# Side-chain requirements of a nanobody against a DUF2249 protein

The target was a DUF2249 domain-containing protein from Gammaproteobacteria. The site addressed by the nanobody was largely helical, combining exposed hydrophobic side chains with two glutamates.

Target sequence: MGEVLLDVSALEAPEPLQRAIEAALALREGQYLRMHHRMRPVHLYPWLASEGFASDTRRHGEDCEVFIWRQDDTPAQRAAEAAASALPHWRE

Starting nanobody sequence: QLQLVESGGGLVQAGGSMRLSCAASRNIALYTMGWHRQAPGKQRELVAKIVFTVGTYADSVKGRFTISRDNTKNTVYLQMNSLKVEDTAVYYCAAKEIPSGRLYWGQGTQVTVSS

Here is the predicted structure of the unmutated complex.
């Protein structure tokens, strides 16, 4: 009921952007998206903010793990932040 | 830079159907496309928007209106069924570029629903 997994690390642009946006829009109450990506999805962040989503980007090896949730969904936020805390912050 | 031209409006009886079209001057694949409307004396309101394959709707039109797009024709559509007098408004096409957030508007098309 909480975590939705999406791995776009093998996909070519613009498919990661499309898959991320479609998955974010499908989030139900209490859910957060955990997305594995080869790099920071810099074009996604402005869209997330404008559409009422929050995110937390973490390092996962040489790749990224991006956690996304609806910003007014407190249970999802708590679950996402708990899962994200196990990973180091992205340093950029 | 992006031009939007609406068509398909006109007069229709309550209970009827109408399809609006919005032709874009450039590729729309990376845009959120939408329809807004403004009735006399009221504020412009979002009716429907579509990003990639996902459409979302105002509560007042859910189940009656369907937004769709054809990227090969750079065109977005609004199918309006079970029309009500309250749907009378000028309908505007909007495009918001996903990376930049830049917003473009068409000039609008009048929809008049008579009882």
């Amino acid at each position: 009921m909480g975590e939705v997994l999406l791995d776009v690390s093998a996909l070519e642009a613009p498919e990661p952007l499309q898959r991320a946006i479609e998955a974010a829009l499908a989030l139900r109450e209490g859910q957060y998206l955990r997305m594995h990506h080869r790099m920071r999805p810099v074009h996604l962040y402005p869209w997330l903010a404008s559409e009422g989503f929050a995110s937390d980007t973490r390092r996962h090896g040489e790749d990224c793990e991006v956690f996304i949730w609806r910003q007014d969904d407190t249970p999802a936020q708590r679950a996402a932040e708990a899962a994200a805390s196990a990973l180091p912050h992205w340093r950029e | 830079q992006l031009q939007l031209v609406e068509s398909g409006g006109g007069l229709v009886q309550a209970g009827g159907s109408m399809r609006l079209s919005c032709a874009a001057s450039r590729n729309i694949a990376l845009y959120t496309m939408g329809w807004h409307r403004q009735a006399p004396g009221k504020q412009r309101e979002l009716v429907a928007k579509i990003v990639f394959t996902v459409g979302t709707y105002a509560d007042s039109v859910k189940g009656r209106f369907t937004i769709s797009r054809d990227n090969t024709k750079n065109t977005v559509y609004l199918q309006m069924n079970s029309l009500k007098v309250e749907d009378t408004a000028v309908y505007y096409c909007a495009a918001k570029e996903i990376p930049s957030g830049r917003l473009y508007w068409g000039q609008g098309t009048q929809v008049t629903v008579s009882s």

Residues are numbered sequentially along each chain, without an antibody scheme. In the starting binder's CDR2, V51, F52 and V54 together covered target Q18, I21, E22 and L25, T53 hydrogen-bonded to target E22, and K49 formed a salt bridge with target E51. In CDR3, I98 lay against target I21 and W47, and P99 against target H43.

All structures and effects on binding described here were computed predictions, not laboratory measurements. At each step, a script made substitutions in the best binder so far, termed the baseline.

## 1. K96R + E97D + L103T

In CDR3, K96 grazed target S50, while E97 and L103 had no steady contact. The variant ranked better and became the baseline. R96 still only grazed S50, and D97 and T103 found no partner, so the contacts did not explain the gain.

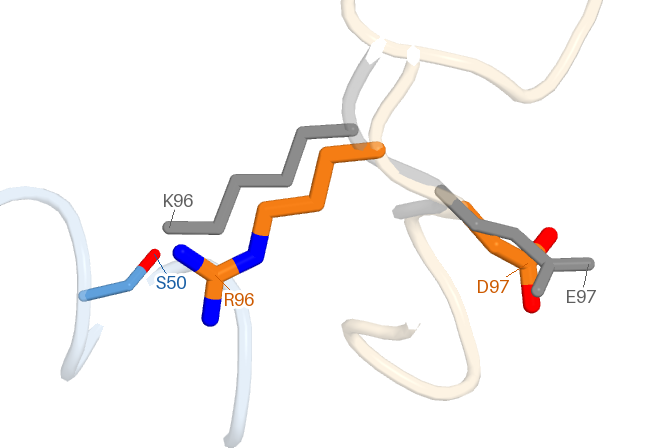
K96R and E97D near target S50, with old side chains gray, new ones orange and target residues blue. Each close-up shows one of several predicted models, with close polar atoms joined by dashes; the discussion ignores those that don't recur across predictions.

## 2. F52M + V54M + P99N

In the baseline, F52 rested on target L17, Q18, I21 and E22, V54 on target L25, and P99 on target H43. Replacing all three was predicted to impair binding severely. The variant could not be docked with confidence, possibly because flexible methionine replaced a broad, rigid ring, although the substitutions were not separated.

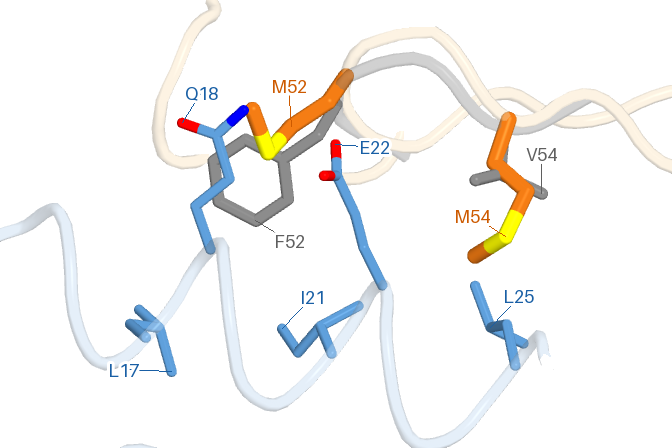
F52M and V54M laid onto the baseline pose, with target L17, Q18, I21, E22 and L25.

## 3. F52D

Aspartate replaced the CDR2 ring that covered target L17, Q18, I21 and E22. The design ranked far worse and had no reliable pose. The substitution probably both removed hydrophobic packing and brought a negative charge close to target E22.

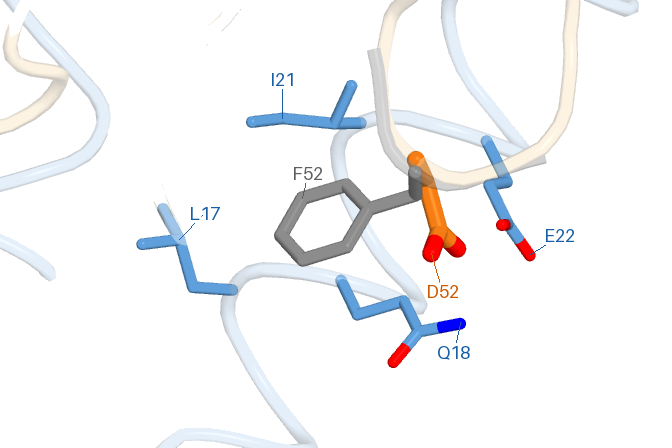
F52D superimposed on the baseline pose, beside target L17, Q18, I21 and E22.

## 4. I98F

Binder I98, nestled against target L17, I21 and W47, became phenylalanine. This was predicted to destabilize the complex greatly, leaving its geometry uncertain. Since both residues are hydrophobic, the likely problem was shape: a flat ring may not fit where a compact, branched chain did.

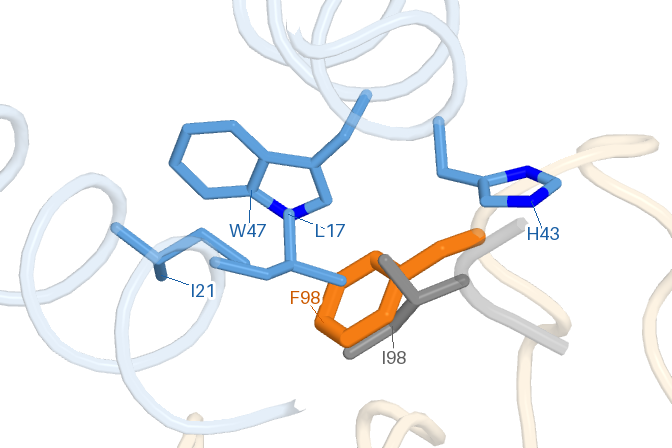
I98F among target L17, I21, H43 and W47.

## 5. K49N + V54S + P99T

Neutral polar residues replaced binder K49, V54 and P99, the respective partners of target E51, L25 and H43. The modelled interface deteriorated sharply, and no dependable arrangement emerged. Loss of the salt bridge, of nonpolar packing, or of both could have been responsible.

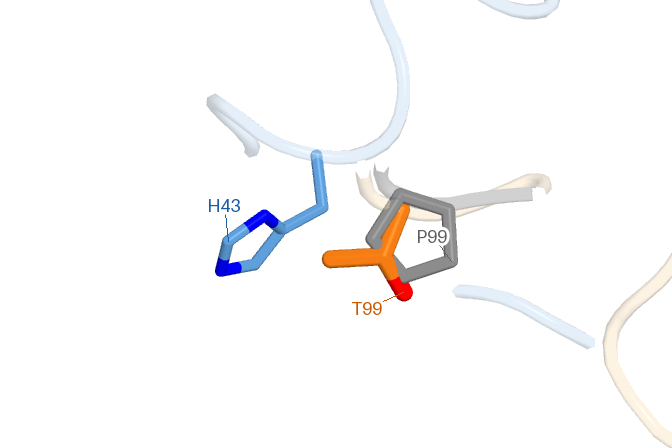
P99T beside target H43.

## 6. F52Q + T53K + V54L

This step altered three consecutive CDR2 residues: the ring over target I21, the threonine bonded to target E22, and the valine on target L25. It ranked far worse, with no trustworthy pose. Lysine might in principle pair with glutamate, but any such benefit apparently failed to offset the other changes.

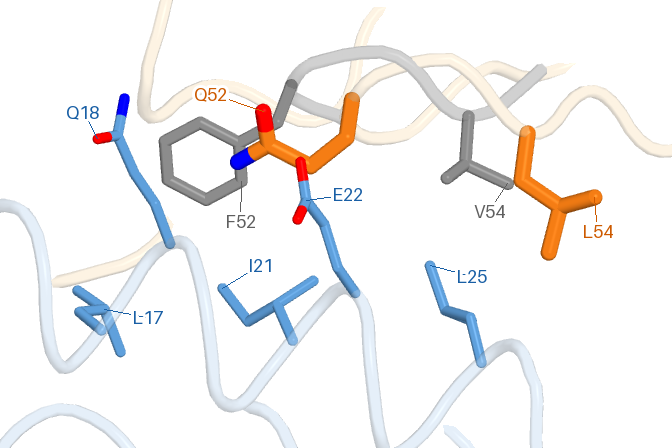
F52Q and V54L with target L17, Q18, I21, E22 and L25.

## 7. L30I

In CDR1, L30 leaned on P14 in a target loop. Exchanging it for its isomer was predicted to impair binding strongly, and the binder's placement became uncertain. Isoleucine branches nearer the backbone and may have disturbed CDR1, though the contact alone hardly explained so large an effect.

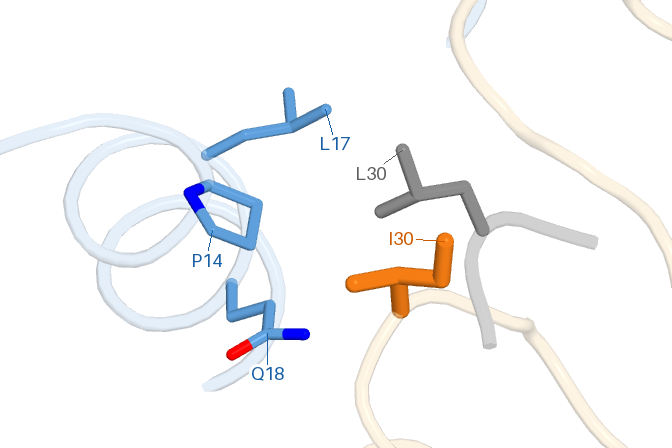
L30I near target P14, L17 and Q18.

## 8. V54I + P99D + R102L

Binder V54 touched target L25 and binder P99 touched target H43, whereas R102 in CDR3 had no steady partner. The combination ranked far worse and yielded no convincing complex. Aspartate may have suited a packing position poorly, but its effect could not be isolated.

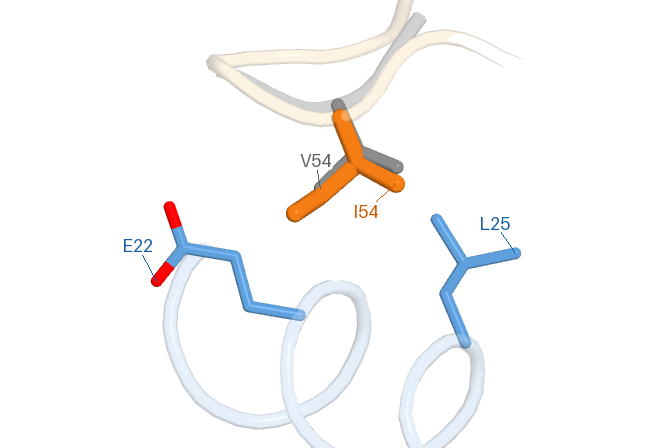
V54I beside target E22 and L25.

## 9. T32Y

Tyrosine replaced T32, a CDR1 residue that just reached target W47. The modelled interface deteriorated greatly, to the point that no pose was credible. The much larger side chain plausibly crowded the packing around that tryptophan.

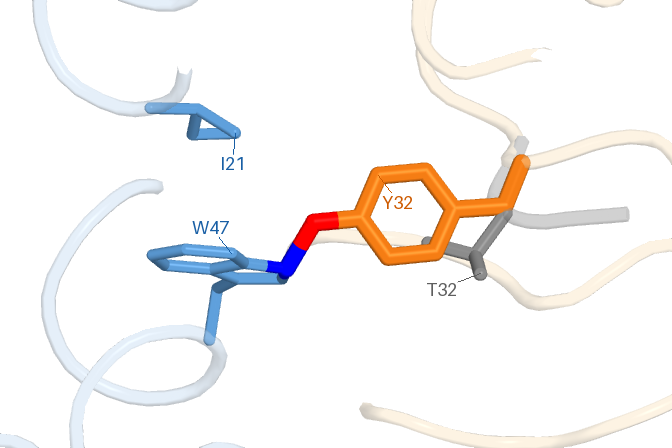
T32Y with target I21 and W47.

## 10. T53H + R96Q + I98W

Binder T53 bonded to target E22, R96 brushed target S50, and I98 sat against target L17, I21 and W47. Together the substitutions were predicted to destabilize the complex severely. New contacts could not be assigned, but the result agreed with step 4, where a smaller aromatic at binder position 98 was already unfavorable.

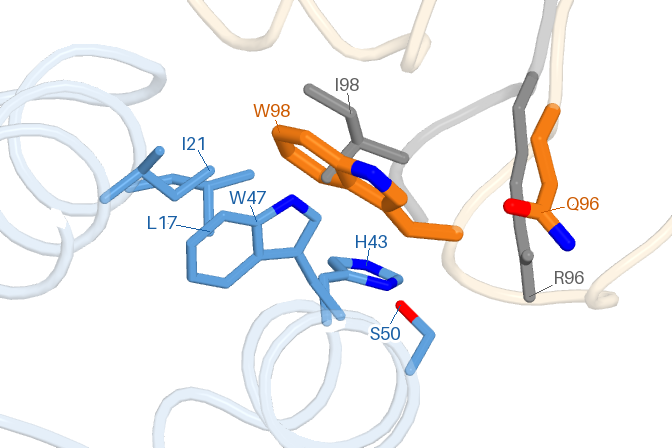
I98W and R96Q with target L17, I21, H43, W47 and S50.

## 11. G101L

G101 in CDR3 had no side chain and no persistent target contact. Leucine here was predicted to improve binding, and the variant became the baseline. L101 settled against target P46 and S50, so the gain probably came from covering additional helical surface with a nonpolar side chain.

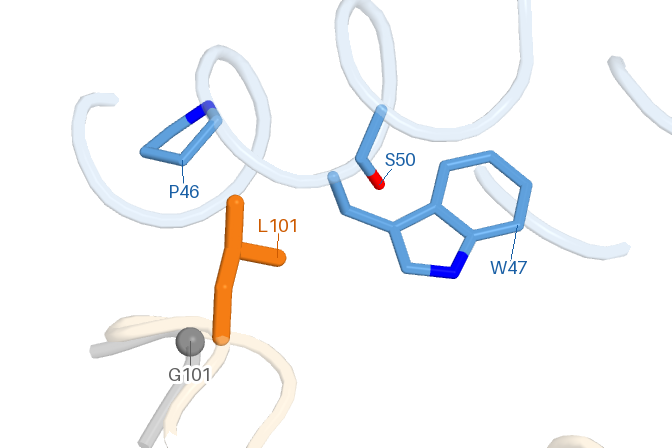
G101L beside target P46, W47 and S50.

## 12. V54N + I98T + L101S

Polar residues replaced binder V54, now on target E22 and L25, I98 on the patch around target I21, and L101 on target P46 and S50. The variant ranked far worse and lacked a well-defined pose. Removing hydrophobic surface from both loops presumably left too little to bury.

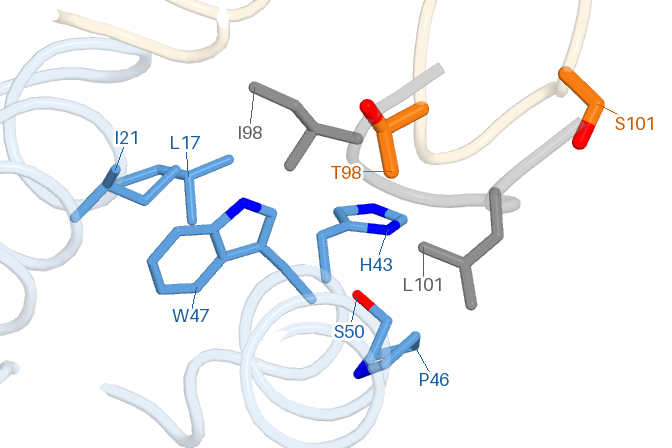
I98T and L101S with target L17, I21, H43, P46, W47 and S50.

## 13. F52L + T53D + V54S

These CDR2 positions lined the target helix from L17 to L25, with binder T53 bonded to target E22. A large impairment of binding was predicted, and the docking was unreliable. Repulsion between the new aspartate and E22 was one plausible cause, and reduced packing on either side was another.

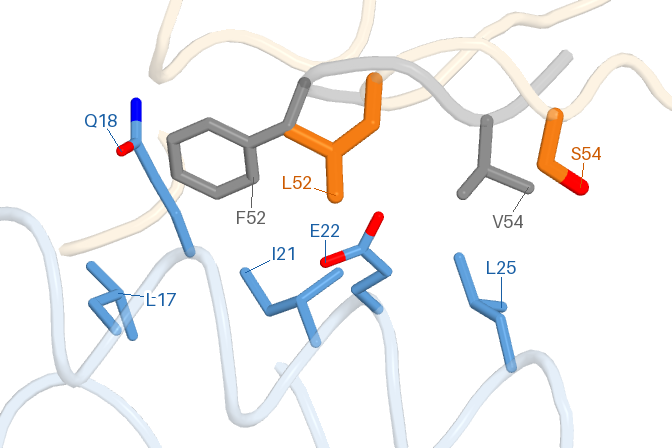
F52L and V54S with target L17, Q18, I21, E22 and L25.

## 14. T32S + V54P + I98F

Binder T32 skimmed target W47, V54 met target E22 and L25, and I98 met target L17, I21 and W47. The modelled interface deteriorated markedly, with no settled orientation. I98F alone had sufficed for such a loss in step 4, so little could be inferred about its companions.

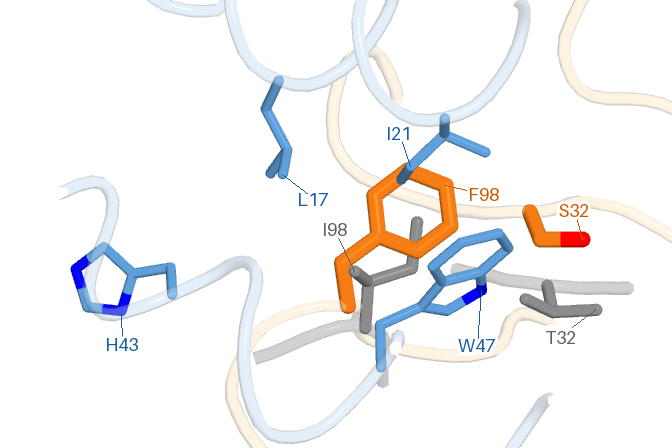
I98F and T32S near target L17, I21, H43 and W47.

## 15. F52Y

A hydroxyl was added to the binder ring lying on target L17, Q18, I21 and E22. The design ranked far worse. Y52 kept the same partners, but binder L30 lost target P14 and binder I98 lost target L17. Accommodating the hydroxyl may have shifted the binder or buried a polar group without compensation.

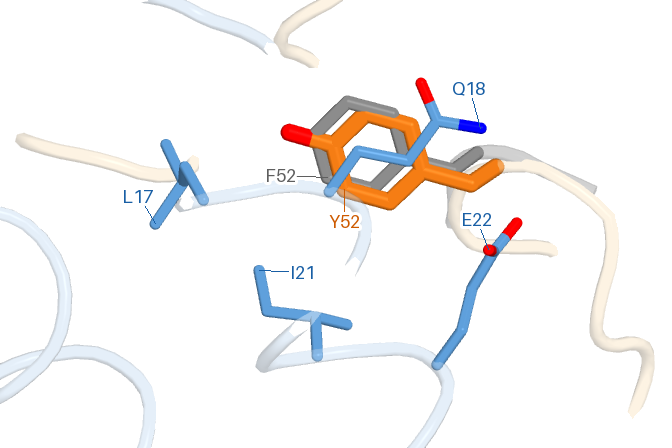
F52Y against target L17, Q18, I21 and E22.

## 16. T56S

T56 in CDR2, which made no lasting target contact, became serine. Predicted binding was essentially unchanged, and the baseline was retained. S56 likewise had no partner, suggesting that the missing methyl group mattered little.

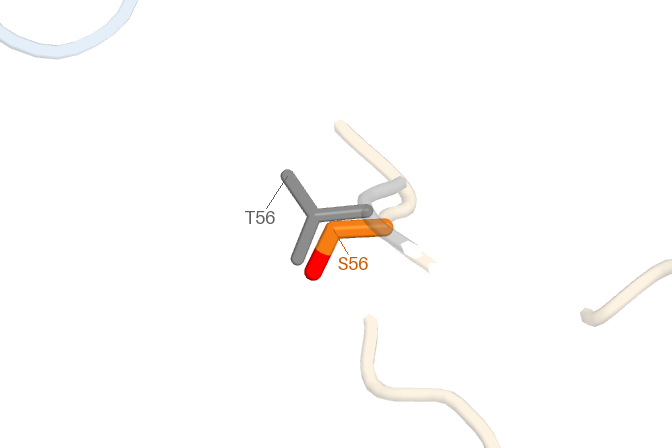
T56S, with no target residue close enough to be drawn.

## 17. F52Y + P99A + L101T

Tyrosine again replaced the ring over target I21, while smaller residues replaced binder P99, on target H43, and L101, on target P46 and S50. The set was predicted to destabilize the complex greatly. Unlike F52Y alone, it gave no reliable pose, perhaps because CDR3 packing was also reduced.

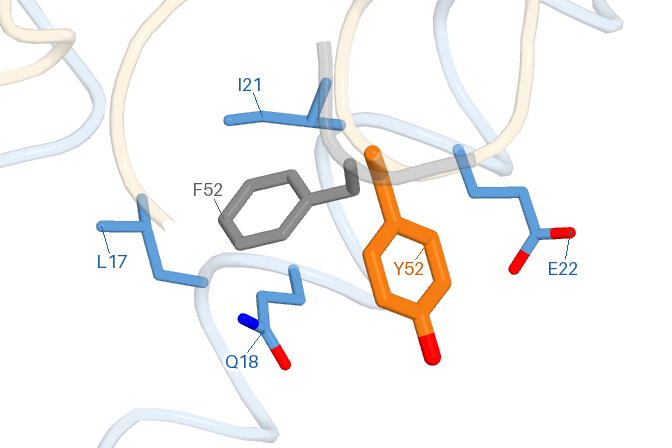
F52Y with target L17, Q18, I21 and E22.

## 18. R96P

Binder R96, in light contact with target S50 and E51, became proline. The variant ranked far worse and could not be placed confidently. Besides removing a positive charge near the glutamate, proline restricts the backbone and may have distorted the base of CDR3.

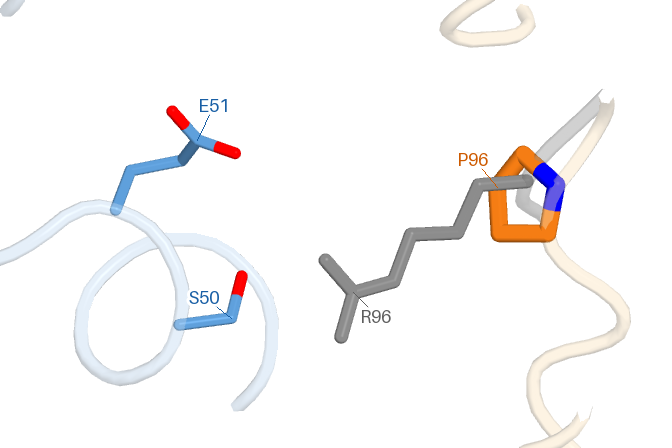
R96P laid onto the baseline pose, near target S50 and E51.

## 19. A29F + T56S + P99L

Neither A29 in CDR1 nor T56 in CDR2 had a steady partner, while P99 rested on target H43. The modelled interface improved, and all three substitutions entered the baseline. F29 lightly touched target P14 and Q18, L99 kept target H43, and S56 remained free. Binder L101 gained target W47, whereas binder L30 lost target P14, and F52 and I98 lost target L17. As T56S alone had been neutral, the gain probably arose from one or both larger hydrophobic residues.

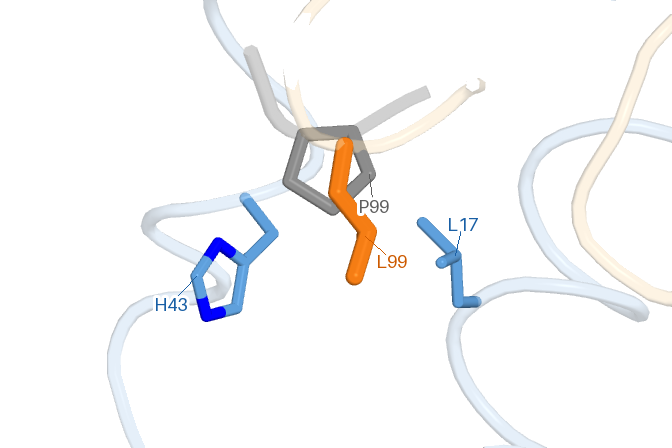
P99L beside target L17 and H43.

## The resulting design and what the target favors

The best design came from step 19. It carried A29F + T56S + K96R + E97D + P99L + G101L + L103T and ranked far better than the start. In its confidently predicted interface, binder R96 joined K49 in forming a salt bridge to target E51.

Final sequence: QLQLVESGGGLVQAGGSMRLSCAASRNIFLYTMGWHRQAPGKQRELVAKIVFTVGSYADSVKGRFTISRDNTKNTVYLQMNSLKVEDTAVYYCAARDILSLRTYWGQGTQVTVSS

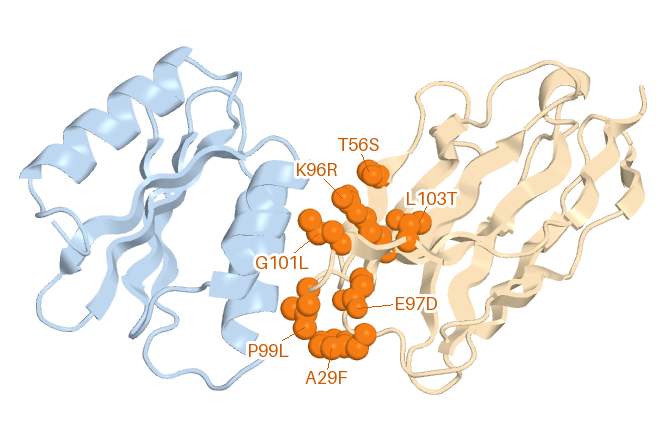
The final complex, with the target pale blue, the binder pale orange and side chains differing from the start as orange spheres.

The predictions favored a closely fitted hydrophobic center, with binder V51, F52 and I98 around target I21, and I98 also on target W47. Phenylalanine at 52 and isoleucine at 98 outranked the alternatives tried. Around this center, the preferred binder had T53 hydrogen-bonding to target E22, V54 covering target L25, and positive side chains at 49 and 96 facing target E51, although K49, T53 and V54 were never varied alone. Added nonpolar bulk was favored at binder position 101, where leucine reached target P46, W47 and S50, and was accepted jointly at 29 and 99.

The predictions disfavored a charge or hydroxyl at binder position 52, aromatic rings at 98, tyrosine at 32, isoleucine at 30, proline at 96, and making several packing residues polar at once.